Side-chain changes in a minibinder against a Lysobacter TonB C-terminal domain-containing protein

The target was a TonB C-terminal domain-containing protein from Lysobacter.

Target sequence: MKTLLLCSTLLACNAAIAAPDFDARITAAKAAVATRPGFIYDTAMVPAIHHALVPCVPKGNDPARGGDFVLVADVDRSGRASNIDVRPASPLARCFARTFAALTLRPPPLVPGQARYPVVVEMLTKP

Starting binder: GKKLIYRIKKKPVKLTKEDFEEIKRILKEDFARFGYDVSNGDVTFHLDKNGNVYEVIVNLDEVEQ

A model of the two together, with the target as the first chain:
């Protein structure tokens, strides 16, 4: 039981840093999407998302077999993504994170003084 | 089948007709930039009872190559 207490303490340090950041990033990205320019930008990412996803799905396989995941990222004025994280980190999600990082996206709708724009990709794979 | 459907569900946002046309233009431009032909592809906007868009569906049900 002492090991669980130590793991809980260590998990609280690591998990608190990772979990609040990930959920807080989702919240920030969804707030951005709830604006008119952000809605348009998020919808406009579909071709890039598709292009990043295709190489991660083996030929003949259903993308739904990879399972659901969420990606968060920051996009700069040049359309380059950084700070990319995925949950859960399945093989599909890790591949997508790599191919997503290689994209050049459209310039995001930055406001004055904003260097990076928060994005979220919720990949819901379904029958 | 190689049909792909992207469903984008969001907090409802009011868009104008001009916004819908711009979204369609951007999608067509960017699919072409990545080398996809979406001539049979469609974009559908789902509205709530207040006229706000809460879902966009991009259907890529063409081009086998």
């Amino acid at each position: 039981m002492k090991t669980l207490l130590l793991c809980s303490t260590l998990l609280a340090c690591n998990a608190a840093i990772a979990a609040p950041d990930f959920d807080a990033r989702i919240t920030a990205a969804k707030a951005a999407v709830a604006t008119r320019p952000g809605f348009i930008y998020d919808t406009a990412m579909v071709p890039a998302i598709h292009h990043a996803l295709v190489p991660c799905v083996p030929k003949g396989n259903d993308p739904a077999r990879g399972g659901d995941f969420v990606l968060v990222a920051d996009v700069d004025r040049s359309g380059r993504a950084s700070n990319i994280d995925v949950r859960p980190a399945s093989p599909l999600a890790r591949c997508f994170a790599r191919t997503f990082a290689a994209l050049t996206l459209r310039p995001p709708p930055l406001v004055p003084g904003q260097a990076r724009y928060p994005v979220v990709v919720e990949m819901l794979t379904k029958p | 089948g190689k049909k792909l459907i992207y469903r984008i569900k969001k907090k409802p946002v009011k868009l104008t007709k001009e916004d819908f046309e711009e979204i369609k233009r951007i999608l067509k431009e960017d699919f072409a930039r990545f080398g996809y032909d979406v001539s049979n592809g469609d974009v559908t906007f789902h509205l709530d009872k207040n006229g706000n868009v809460y879902e966009v569906i991009v259907n890529l049900d063409e081009v086998e190559q």

All structures and outcomes below were computed by a structure prediction model, not measured, and real binding may differ.

Step 1. Leu27Ala and Phe34Leu, both in the binder's first helix, together lowered predicted affinity. Leu27 had rested on the target's Pro47, which alanine hardly reached. Leu34 kept the phenylalanine's contacts with target Pro47 and His51 but lost Ala48, and the pose shifted. Thinner packing may have been responsible, though neither change was isolated.

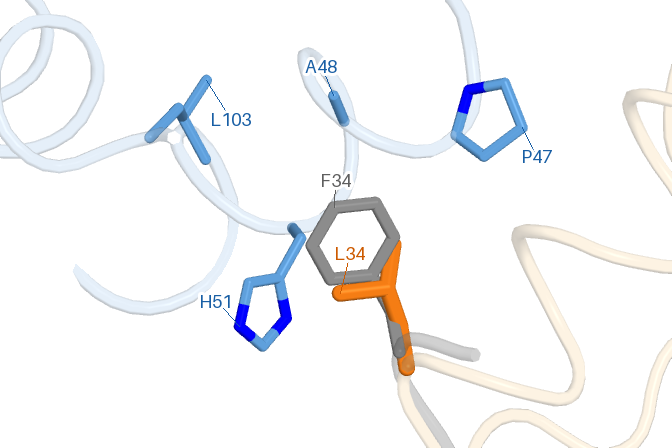
Phe34Leu beside target Pro47, Ala48, His51 and Leu103, with the old side chain gray, the new one orange and the target's residues blue. Dashes in these pictures mark polar contacts in a single prediction; some don't hold up in repeat predictions, and the text doesn't count them.

Step 2. Tyr6Gly, in the binder's first strand, was disfavored by the calculation. The tyrosine had lain against target Val46 and His50 and hydrogen-bonded to the histidine. Glycine merely grazed target Glu122 in an altered pose, suggesting that the ring and its hydroxyl had helped to position the strand.

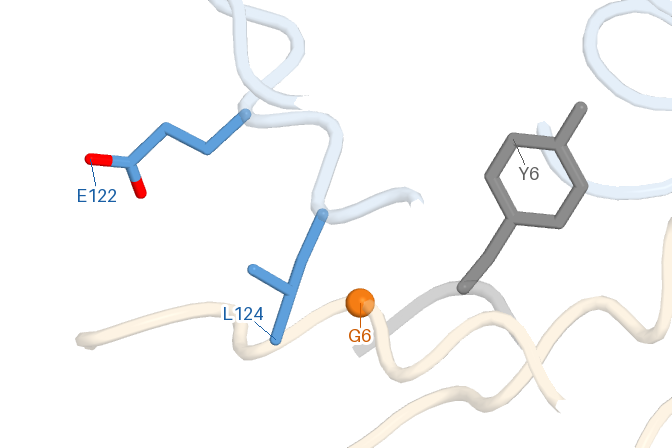
Tyr6Gly near target Glu122 and Leu124, with the old binder superimposed on the new pose.

Step 3. With Phe31His, in the first helix, predicted affinity fell sharply. Phenylalanine had spanned target Val46, Pro47 and His50, whereas histidine retained only Pro47. The binder moved, and its Tyr6 lost hold of His50. A smaller, more polar ring seemed poorly suited to this largely nonpolar patch.

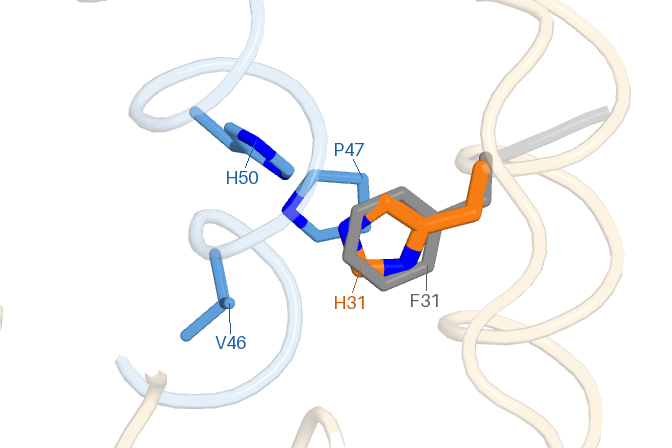
Phe31His with target Val46, Pro47 and His50.

Step 4. Leu60Pro, in the third strand, was about level with the incumbent by the score and was not retained. Proline touched target His50 as leucine had. The binder's Tyr36 lost its contacts with target His51, at no evident net cost.

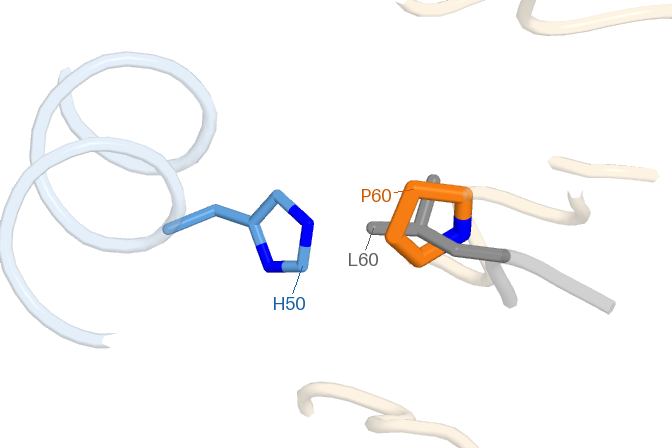
Leu60Pro next to target His50.

Step 5. The calculation disfavored Asp19Lys, in the first helix. Aspartate had formed a salt bridge with target Arg36 and leaned on Ile40. Lysine, which shares arginine's charge, could not supply that bridge and only brushed Ile40. The pose shifted, also breaking the bridge from binder Glu29 to target Arg106.

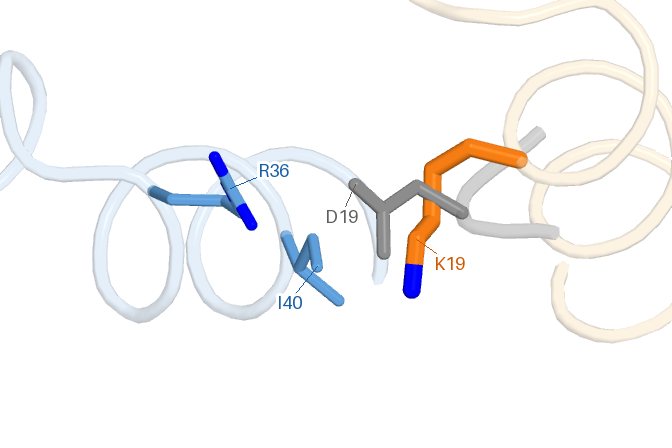
Asp19Lys with target Arg36 and Ile40.

Step 6. Phe34Asp raised predicted affinity and gave a new incumbent. Aspartate gave up the ring's packing on target Pro47 and Ala48, but stayed against His51 and hydrogen-bonded to it. The binder's Tyr36 meanwhile moved its hydrogen bond from His51 to His50. Each histidine now had a polar partner at this end of the helix, which plausibly explained the gain and which the leucine of step 1 could not have offered.

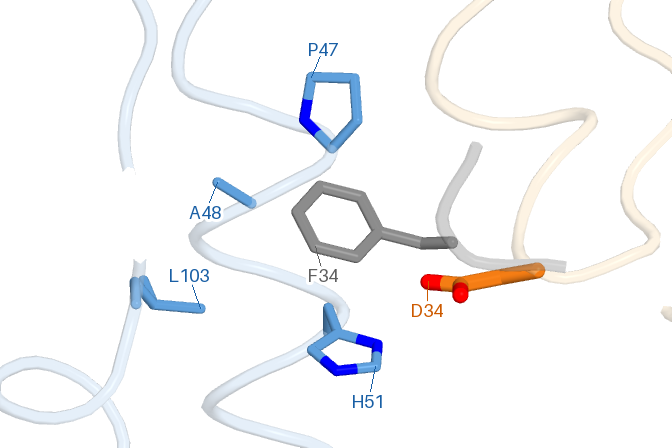
Phe34Asp among target Pro47, Ala48, His51 and Leu103.

Step 7. Asp19Ile proved far inferior by the score. Isoleucine touched target Arg36 and Ile40 and added Phe39, but the salt bridge was gone, as were the hydrogen bonds from binder Lys10 to target Thr43 and the Phe39 backbone. Read with step 5, this suggested that position 19 needed a negative charge more than extra nonpolar surface.

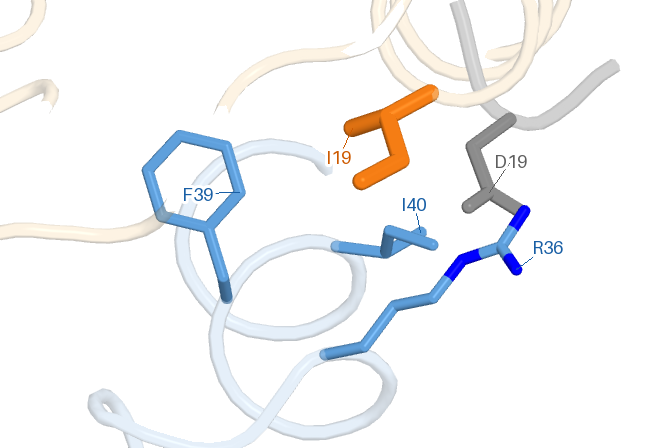
Asp19Ile against target Arg36, Phe39 and Ile40.

Step 8. Predicted affinity dropped steeply with Val56Glu, in the third strand. Valine had sat against target Phe39 and Thr43, while glutamate found no lasting partner. Binder Tyr6 also left target Val46. A charged group was probably a poor substitute for compact nonpolar packing beside the aromatic ring.

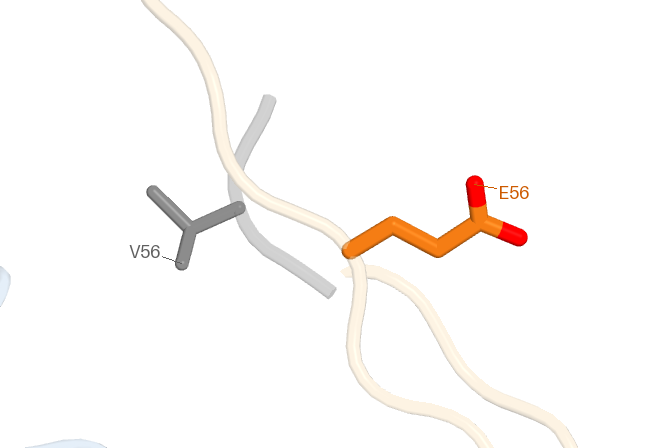
Val56Glu, with the old binder superimposed on the new pose and no target residue near enough to draw.

Step 9. Leu15Phe, in the loop before the first helix, combined with Val56Ala, was strongly disfavored by the calculation. Phe15 added target Arg36 to the leucine's contacts with Phe39 and Ile40, but Ala56 scarcely reached Phe39 and Thr43. Binder Lys10 again lost its hydrogen bonds. Weakened packing at position 56 would agree with step 8, although the larger ring at 15 may also have contributed.

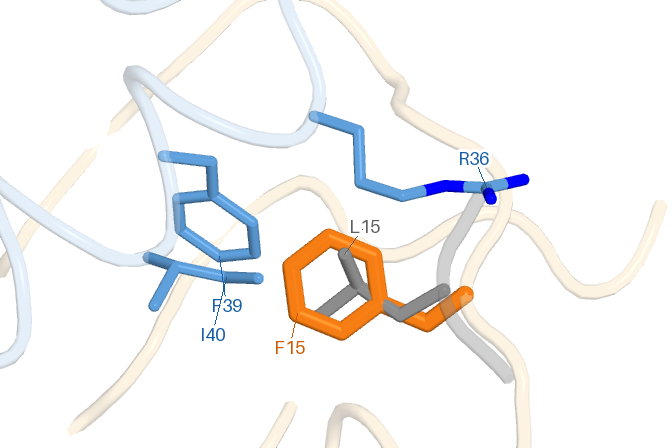
Leu15Phe with target Arg36, Phe39 and Ile40.

Step 10. Val13Gln, in the same loop, left predicted affinity essentially unchanged, and the incumbent stood. Glutamine kept the valine's contacts with target Arg36 and Phe39 but not those with Ala34 and Thr35, which therefore seemed dispensable.

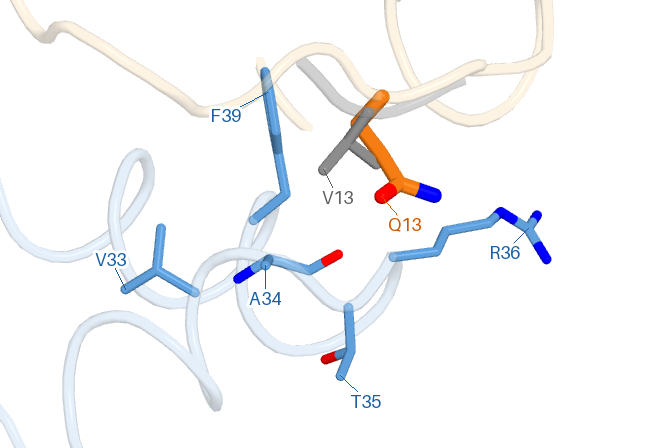
Val13Gln alongside target Val33, Ala34, Thr35, Arg36 and Phe39.

Step 11. By the score, Asp30Glu in the first helix was inferior. Both acids lay on target Pro47 and bridged to Arg106, but with glutamate the neighboring binder Glu29 lost its own bridge to that arginine. The shorter side chain may have let the two acids share Arg106.

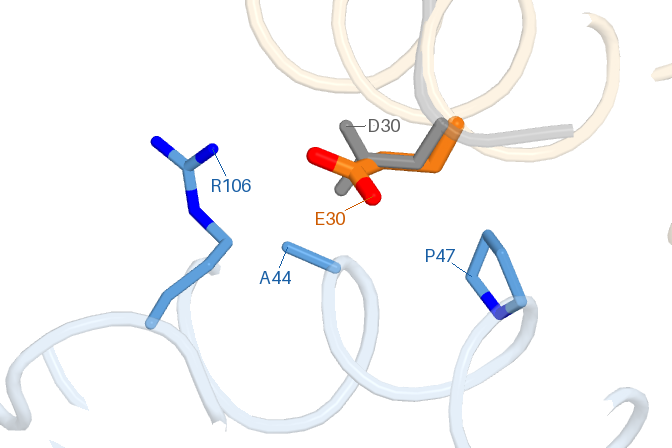
Asp30Glu with target Ala44, Pro47 and Arg106.

Step 12. The calculation favored Leu4Met, in the first strand, and it joined Phe34Asp in the incumbent. Leucine had made only glancing contact with target His50, whereas methionine settled against Pro63. Its longer, flexible side chain may have reached nonpolar surface at the edge of the site.

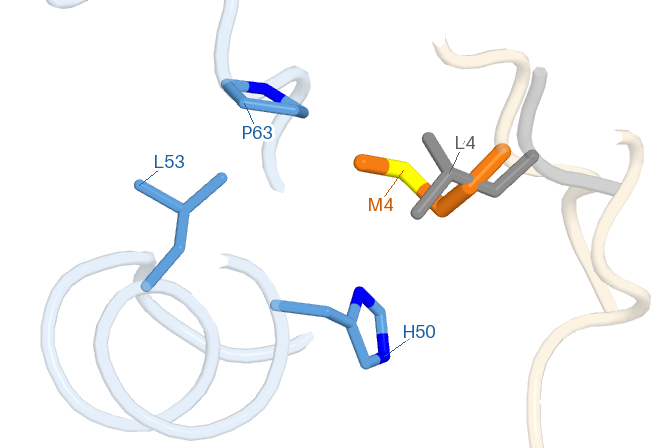
Leu4Met near target His50, Leu53 and Pro63.

Step 13. Predicted affinity fell with Lys2Leu, in the binder's N-terminal loop. Lysine had donated a hydrogen bond to the backbone of target Asn61. Leucine lay on target Val57 instead, and binder Met4 came away from Pro63. The new nonpolar contact apparently did not make up for these losses.

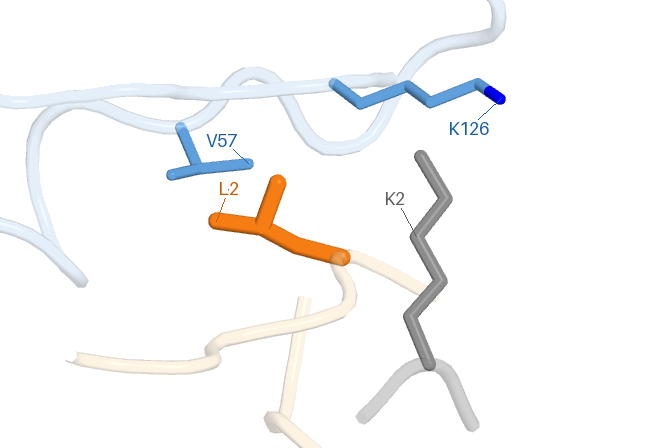
Lys2Leu near target Val57 and Lys126, with the old binder superimposed on the new pose.

Step 14. The binder loop changes Lys14Arg and Asn40Asp were jointly superior by the score, and both were carried forward. Arginine, like lysine, only skimmed target Arg36, and neither side chain at position 40 held a stable target contact. The contacts did not explain the gain, and neither change could be credited alone.

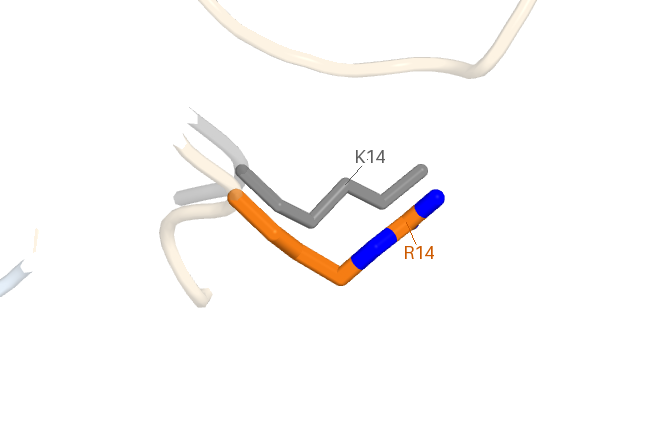
Lys14Arg, with no target residue near enough to draw.

Step 15. Tyr6Pro with Arg33Asp, the latter in the first helix, was disfavored by the calculation. Proline met target Ile49 and Met123 in place of Val46 and His50, while position 33 had no persistent contact before or after. Binder Ile8 lost Val46, and Tyr36 its hydrogen bond to His50. Removal of the tyrosine was the likelier cause, given step 2, though the pairing left this uncertain.

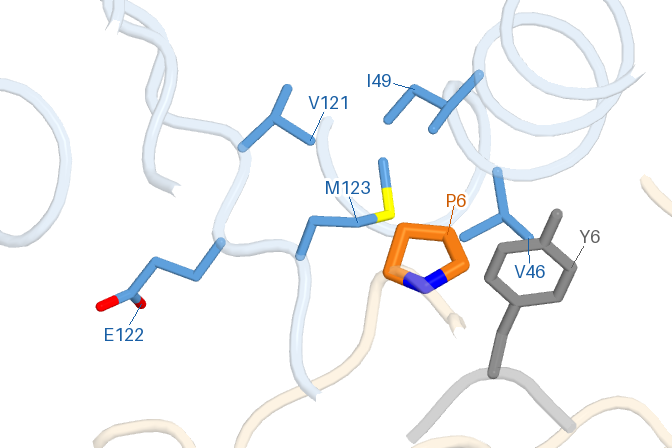
Tyr6Pro with target Val46, Ile49, Val121, Glu122 and Met123, the old binder superimposed on the new pose.

Step 16. Lys2Phe together with Val53Met, in the third strand, brought a large fall in predicted affinity. Neither Lys2 in this incumbent nor Phe2 engaged the target steadily. Met53 touched target Phe39 as valine had, but binder Val56 lost that ring and Val13 lost target Thr35. Crowding by methionine was possible, but a nonpolar residue at position 2 had also fared poorly in step 13.

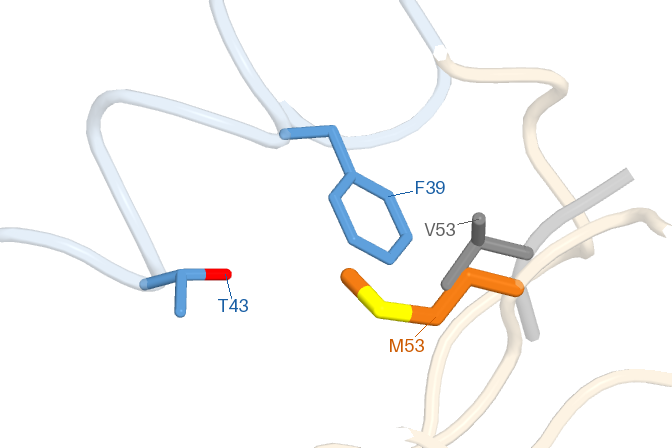
Val53Met beside target Phe39 and Thr43.

The best design was the incumbent from step 14, carrying Leu4Met, Lys14Arg, Phe34Asp and Asn40Asp. It was far superior to the start by the score, and its interface was predicted with confidence.

Final binder: GKKMIYRIKKKPVRLTKEDFEEIKRILKEDFARDGYDVSDGDVTFHLDKNGNVYEVIVNLDEVEQ

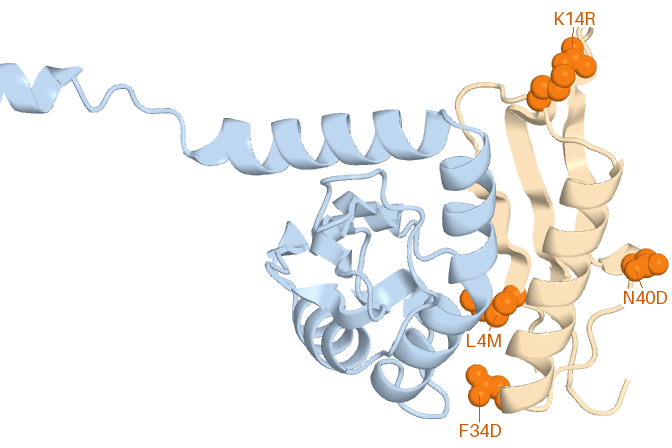
The whole final complex, with the target pale blue, the binder pale orange and the side chains that differ from the start as orange spheres.

Overall, the predictions favored nonpolar packing along the target's helical surface, bordered by specific polar partners. On the binder, Phe31 and Tyr6 supplied aromatic rings for the patch around target Val46 and His50, and Val56 a compact nonpolar side chain for Phe39 and Thr43. Short acids were preferred at binder positions 19, 30 and 34, facing target Arg36, Arg106 and His51 respectively. Binder Lys10, never itself changed, bridged to target Asp42, and lost hydrogen bonds in several poorer designs. Methionine was favored at binder position 4, although its Pro63 contact was not among those of the final interface, while positions 13 and 60 tolerated the substitutions tried. The calculations argued against removing the ring at 6, placing a polar ring at 31, charging 56, replacing the acid at 19, lengthening the acid at 30, or making position 2 nonpolar.